# Designing a Minibinder for a SUI1 Homolog

How does a helical binder grip a surface where greasy side chains lie among polar and charged ones? On the strands of this site, leucine, valine and phenylalanine are mixed with glutamine and arginine, while the neighboring loops carry both acids and bases. A binder must cover the nonpolar parts without stranding polar groups that would otherwise be solvated by water.

The target is the protein translation factor SUI1 homolog from Saliceae: MSEFDNAIPTAFDPFAEANAEDSGAGTKDYVHVRVQQRNGRKSLTTVQGLKKDYSYNKILKDLKKEFCCNGTVVQDPELGQVIQLQGDQRKNVSSFLVQAGIVKKENIKIHGF

The starting design is a 63-residue minibinder with two helices at the interface: PGPSEAEKARLLRILFRLWRMLERLEARIRRAGSASRRQRRRARMLYRMIDMYVDRFEGPDNQ

In silico complex, binder last:
Amino acid sequence: MSEFDNAIPTAFDPFAEANAEDSGAGTKDYVHVRVQQRNGRKSLTTVQGLKKDYSYNKILKDLKKEFCCNGTVVQDPELGQVIQLQGDQRKNVSSFLVQAGIVKKENIKIHGF
Amino acid sequence: PGPSEAEKARLLRILFRLWRMLERLEARIRRAGSASRRQRRRARMLYRMIDMYVDRFEGPDNQ
């Protein structure tokens, strides 16, 4: 038996009416912190999705000074600006961004590979 | 010799696509509660490809 009916919509949910725009909660912009583990080498950490009005080079400079790590800002037309850091900096970056008020903790997604 | 800035940008684009493919695969496996044999094979291939591209992005040493 295949069920193809849409999951029964709560058609009378007063907050679910068609705000036909996909700017709802499911499309919230996150800052993504990705760590790629490496055997026998330092990990690679990337930070993607910071708002464009921030100075990525200043943020990078502060991160390098605070955590004594190497890094760079990579510019890409598709990805925008990405901060790359050497080492597993996921905790350091997340705490720095939250404490500096740049991103709320709930808006950071951490990925490990 | 390490990669140029242009090469780093290209390698990072490739890595982000591979990471997204892996994230989608892992999410699908999580929803299903287990991984099929085909999904496990695909995950292994993605991990190998990612490792190869990270090596090129970092260059021959750990600087």

All structures and binding outcomes here are computed predictions, with no affinity measurements behind them. Each variant is made from, and compared with, the incumbent, meaning the best design so far. Changes always refer to binder residues.

## 1. R17K

Under R17K, the predicted affinity hardly moves. In the incumbent, R17 on helix 1 forms a salt bridge with the target's E78. Lysine keeps the positive charge but finds no steady partner, and the binder shifts its position. This suggests that the bridge contributes little on its own, as is common for ion pairs exposed to water. The starting design remains the incumbent.

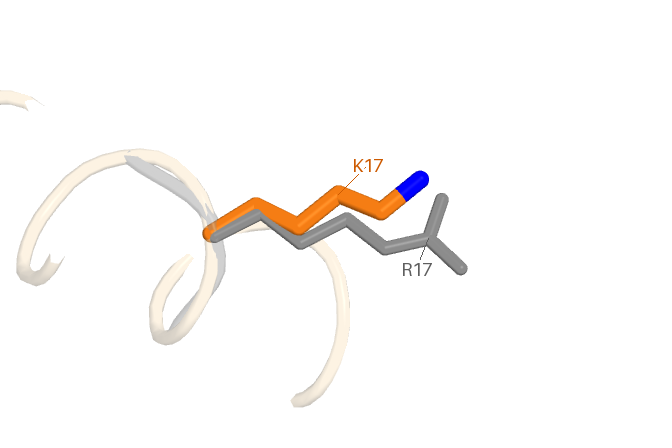
R17K, with no target residue near enough to draw; close-ups show the old side chain in gray, the new one in orange and target residues in blue. In every panel, a dashed line is a polar contact in that particular model; only those that persist from model to model count as bonds in the text.

## 2. L22Y

The L22Y change seems to do little for predicted binding. Leucine at this helix 1 position rests against the target's F113, and tyrosine does the same. Elsewhere, the binder's Y47 gains a hydrogen bond to the backbone of target Q37. Neither the aromatic ring nor the added bond brings a clear advantage, so L22 stays.

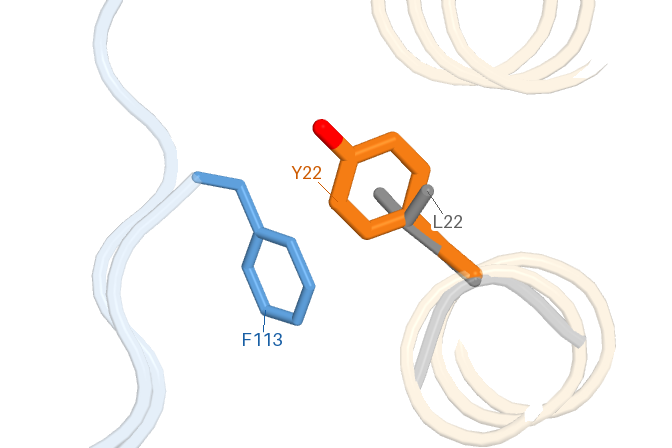
L22Y beside the target's F113.

## 3. A9M and F57W

Once A9M and F57W are in place, the binder is predicted to hold the target more loosely. A9, on helix 1, only grazes target V74, Q75 and D76, while F57, on helix 2, lies against target L44 and Q84. The variant has no reliable docked structure from which to read new contacts. Both replacements are larger, so crowding is plausible at either position. Neither is kept.

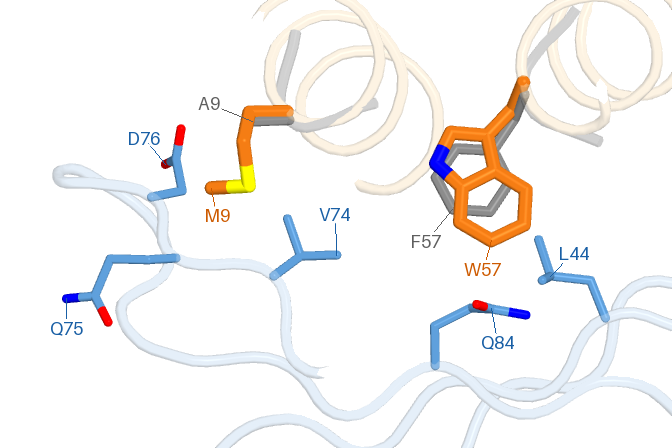
F57W and A9M on the earlier design's pose, with target L44, V74, Q75, D76 and Q84.

## 4. R20I

Under R20I, the computed affinity stays about level. R20, on helix 1, sits close to the target's R34, a pairing of like charges. Isoleucine removes that charge and only brushes R34 in a shifted pose. One might expect a gain, but long, flexible arginines can turn their charges toward water, so there may be little repulsion to relieve. The incumbent stands.

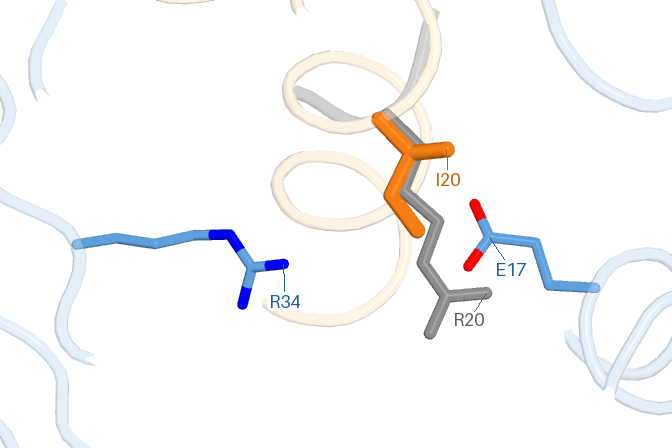
R20I near the target's E17 and R34.

## 5. L12F and L22F

The L12F and L22F changes seem to hurt predicted binding. Both leucines lie on helix 1, with L12 touching target V74 and V82 and L22 touching target F113. With phenylalanines in their place, the binder cannot be positioned with confidence. Since position 22 accepts tyrosine in variant 2, suspicion falls on position 12, where a rigid ring may fit the valines poorly, though this pair cannot prove it. Both leucines stay.

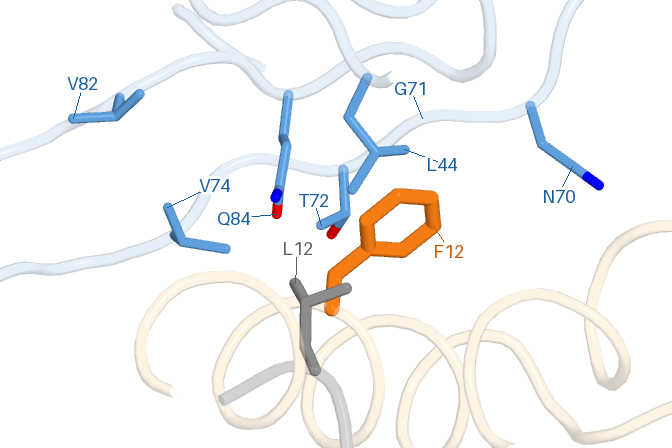
L12F among target residues including L44, V74, V82 and Q84.

## 6. V54Y and F57T

With V54Y and F57T introduced, the binder is expected to bind less tightly. On helix 2 of the incumbent, V54 meets target R38 and L44, and F57 covers target L44 and Q84. No dependable arrangement emerges for the variant. Tyrosine may be too bulky at 54, or threonine too small and polar at 57, and either could spoil the cover over target L44. The pair is discarded.

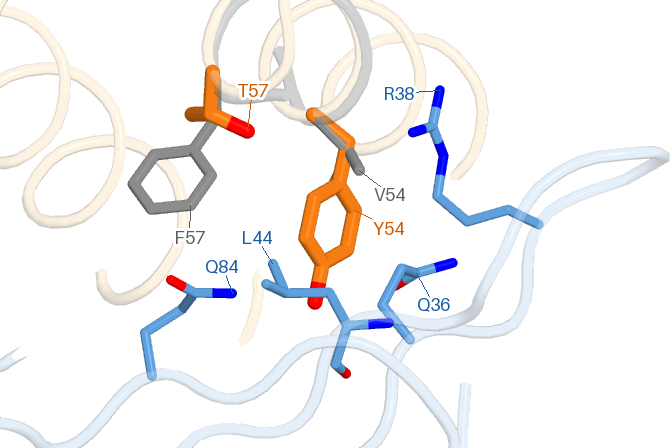
V54Y and F57T on the earlier design's pose, with target Q36, R38, L44 and Q84.

## 7. V54I

Under V54I, the predicted affinity moves upward. Isoleucine keeps valine's contacts with target R38 and L44 and also reaches target Q36, as the pose adjusts. It has the same branching near the backbone and just one more carbon, which probably fills spare room. Notice that arginine and glutamine have hydrocarbon stems against which a nonpolar side chain can rest. This variant becomes the incumbent.

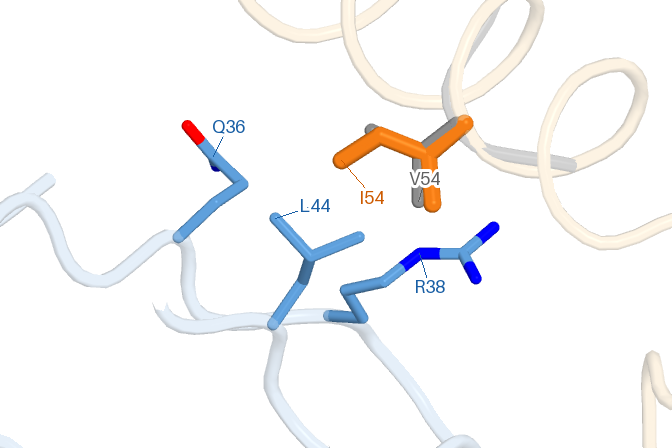
V54I with the target's Q36, R38 and L44.

## 8. D55T

The D55T change seems to make little difference to modelled binding. D55, on helix 2, forms a salt bridge with target R38, and threonine replaces it with a hydrogen bond to the same residue in a shifted pose. A negative charge is apparently dispensable at this position. The incumbent keeps D55.

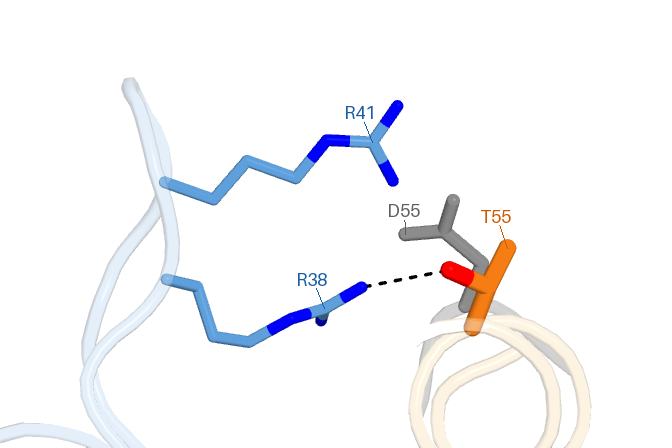
D55T beside the target's R38 and R41.

## 9. L12E and M21T

Once L12E and M21T are made, the binder is predicted to bind far more loosely. Both positions make nonpolar contacts from helix 1 in the incumbent: the binder's L12 with target V74 and V82, and the binder's M21 with target F12. The variant finds no convincing placement. Burying a carboxylate against valines would be costly, although the shorter, more polar threonine may share the blame. Both changes are dropped.

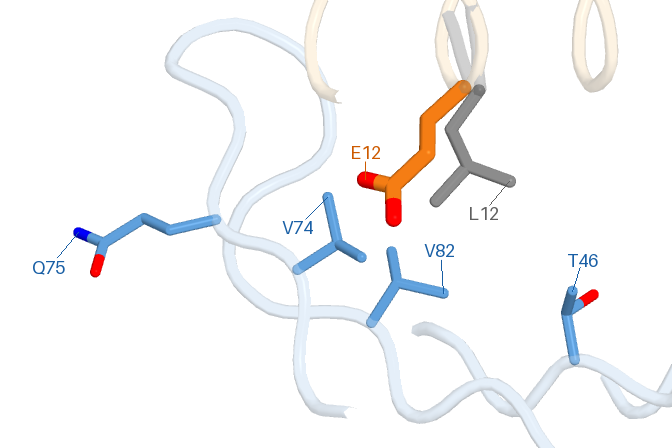
L12E on the earlier design's pose, with target T46, V74, Q75 and V82.

## 10. F16M, Y47E and I54A

Under F16M, Y47E and I54A, the computed affinity falls steeply. In the incumbent, F16 on helix 1 sits among target T46, Q48, L79 and V82. On helix 2, Y47 touches target F113, and I54 spans target Q36, R38 and L44. The variant's docking is too uncertain to interpret. Giving up two rings and most of an isoleucine probably removes too much nonpolar surface, but the shares cannot be separated. The incumbent is unchanged.

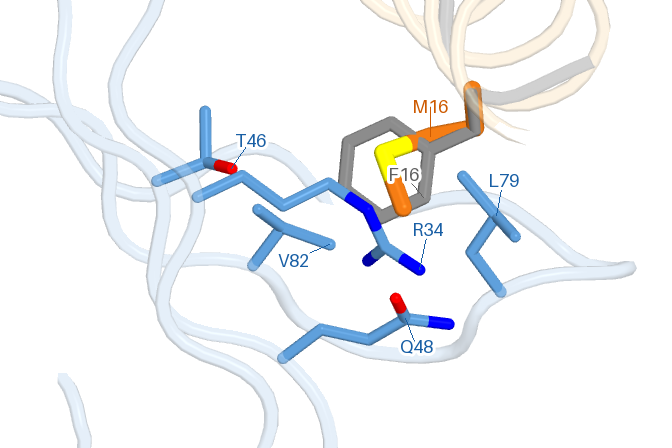
F16M on the earlier design's pose, with target R34, T46, Q48, L79 and V82.

## 11. R13Y and L18N

The R13Y and L18N changes seem to hurt predicted binding badly. R13, on helix 1, lies along the target's acidic loop and forms salt bridges with its D76 and E78, whereas the binder's L18 has no steady target contact. The variant yields no trustworthy complex. Tyrosine cannot supply the positive charge, and asparagine is a poor helix former, so the damage could lie in the interface, the fold or both. Neither change is carried forward.

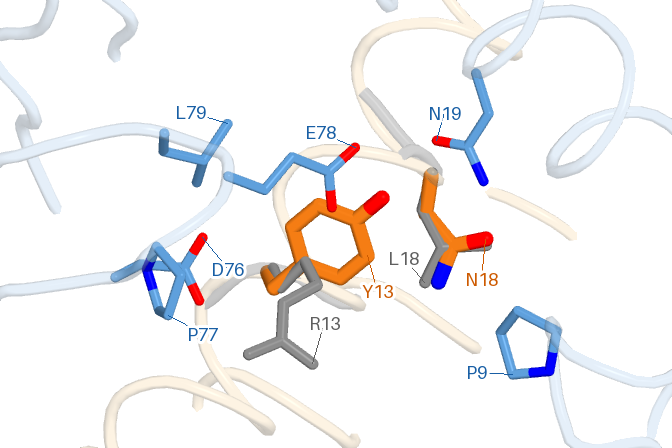
R13Y and L18N on the earlier design's pose, with target residues including P9, N19, D76 and E78.

## 12. G2P and L15I

With G2P and L15I introduced, the binder is predicted to bind much more tightly. Neither position 2, in the N-terminal loop, nor position 15, on helix 1, contacts the target steadily before or after. The pose shifts, and the binder's F16 gains contact with target R34. Meanwhile, binder R13 stops lying against target D76, and binder E23 loses its salt bridge to target R34 and its packing against target H111.

These contacts do not explain so large a gain. Proline may stiffen the terminus, or isoleucine may alter how the helices fit together, but both ideas are conjecture. The variant becomes the incumbent.

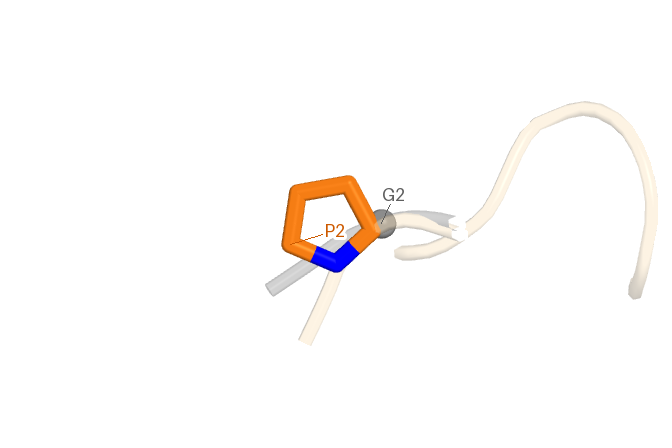
G2P, with no target residue close enough to be drawn.

## 13. E23G and F57W

Under E23G and F57W, the expected affinity drops sharply. E23, on helix 1, hydrogen-bonds to target H111 and leans on target F113, while the binder's F57 now touches target L44, V74 and Q84. The variant has no well-defined bound position. Glycine removes the side chain and tends to destabilize a helix. Tryptophan at 57 also features in the loss in variant 3, which casts suspicion on it without isolating it. The incumbent stands.

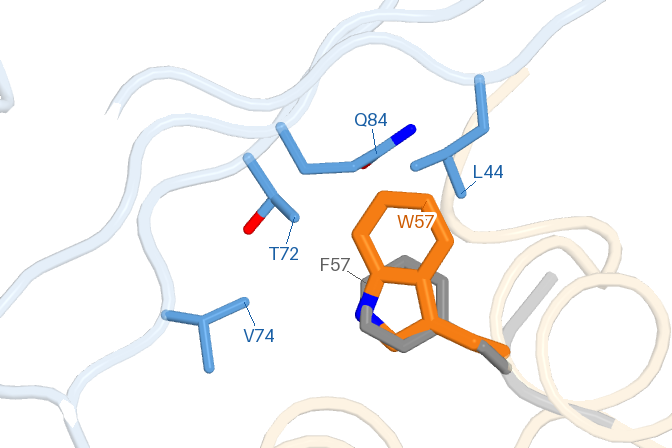
F57W on the earlier design's pose, with target L44, T72, V74 and Q84.

## 14. R24Y, Y47E and E58M

The R24Y, Y47E and E58M changes seem to help predicted binding. Position 24, on helix 1, has no steady target contact with either side chain. On helix 2, Y47E gives up the contact with target F113, and E58M trades a salt bridge to target R38 for packing against target L44 and Q86. The pose also shifts.

Methionine's flexible, nonpolar chain is a plausible source of the gain, though it is not tested alone. Y47E is evidently tolerable here, which points toward the other changes as the trouble in variant 10. All three changes enter the incumbent.

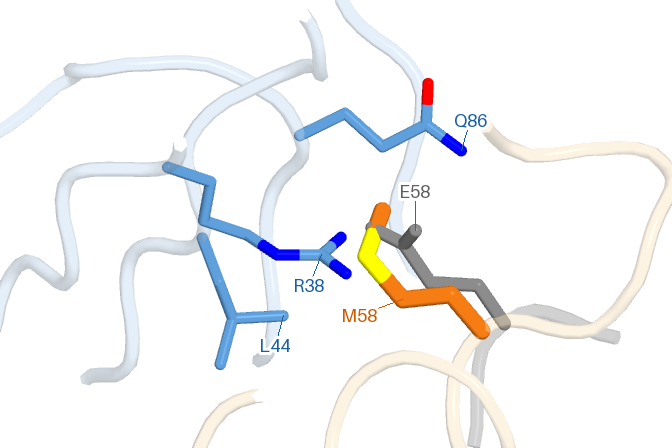
E58M with the target's R38, L44 and Q86.

## 15. E23Q and N62A

Once E23Q and N62A are in place, the modelled binder holds the target far more loosely. Glutamine at 23 keeps the hydrogen bond to target H111 but no longer nestles against it or target F113. Alanine at 62, in the C-terminal loop, loses asparagine's hydrogen bond to target Q86. The pose shifts, and the binder's M58 comes away from target L44. These scattered losses may add up, but neither change can be singled out. Both are discarded.

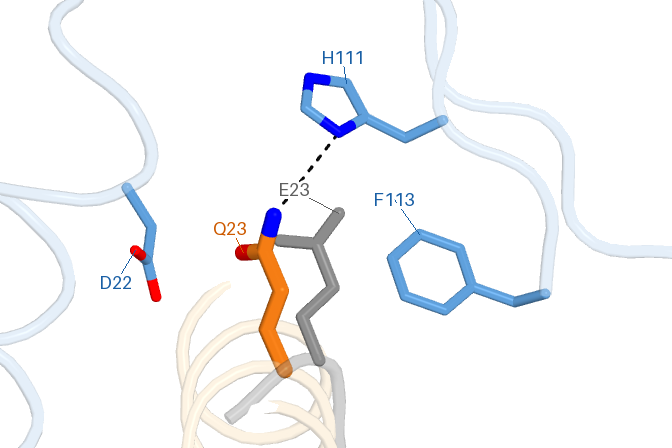
E23Q near the target's D22, H111 and F113.

## 16. I54A and M58F

Under I54A and M58F, the predicted affinity moves far downward. In the incumbent, these helix 2 neighbors both touch target L44, with I54 also reaching target Q36 and R38, and M58 reaching target Q86. No credible docking results for the variant. Alanine probably leaves a gap, consistent with variants 7 and 10, and a rigid ring may not fit where methionine does. I54 and M58 stay.

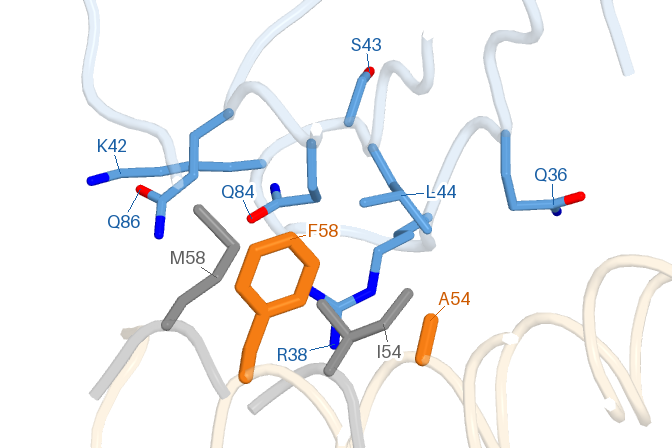
M58F and I54A among target residues including Q36, R38, L44 and Q86.

## 17. D55V and N62D

The D55V and N62D changes seem to help computed binding. In the incumbent, D55 forms salt bridges with target R38 and R41, whereas valine only skims R38. At binder position 62, aspartate gives up the hydrogen bond to target Q86, forms salt bridges with both of those arginines and lies against R41. The pose shifts, and the binder's D51 loses its bridge to target R38.

In effect, the arginines' acidic partner moves from helix 2 to the tail, which may reach them more comfortably. The credit belongs to the pair, and this variant becomes the incumbent.

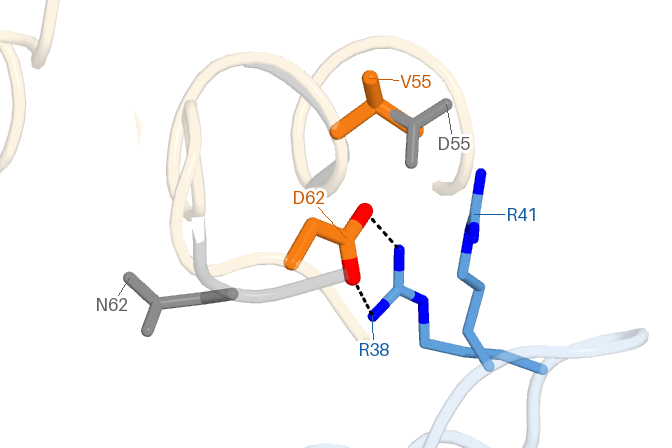
N62D and D55V with the target's R38 and R41.

## The resulting design

The best design overall carries G2P, L15I, R24Y, Y47E, V54I, D55V, E58M and N62D: PPPSEAEKARLLRIIFRLWRMLEYLEARIRRAGSASRRQRRRARMLERMIDMYIVRFMGPDDQ

It is predicted to bind far better than the starting design, and its interface is modelled with confidence.

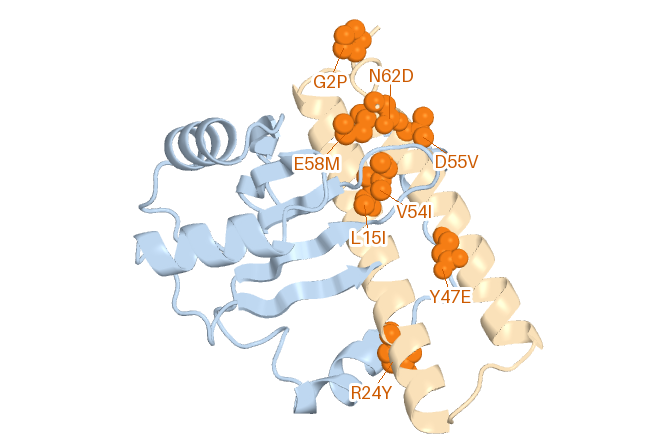
The whole final complex, with the target in pale blue, the binder in pale orange and side chains that differ from the start as orange spheres.

## What this target wants

The predictions favor a nonpolar center built from both helices. On helix 1, the binder's L12 and F16 cover the patch around target L79 and V82. Binder W19, which is never varied, spans target R34, Q36, L44, T46 and F113 and hydrogen-bonds to Q36. On helix 2, the favored set is isoleucine at 54, against target Q36 and R38, with phenylalanine at 57 and methionine at 58 over target L44.

Around this center, the models favor arginine at binder position 13 for target D76 and E78, glutamate at 23 for target H111 and F113, and aspartate at 62, alongside valine at 55, for target R38 and R41. The target's N-terminal region adds contacts, with its D5 meeting binder R10, its I8 meeting binder L18 and M21, and its P9 meeting binder M49. Binder positions 17, 20 and 22 tolerate the replacements tried, while P2 and I15 are favored together for reasons the contacts leave open.

The predictions argue against charge or a ring at binder position 12, alanine or tyrosine at 54, tryptophan or threonine at 57, phenylalanine at 58, and replacing R13, F16 or E23. Each of these warnings comes from combined changes, so treat it as a caution to be tested one position at a time.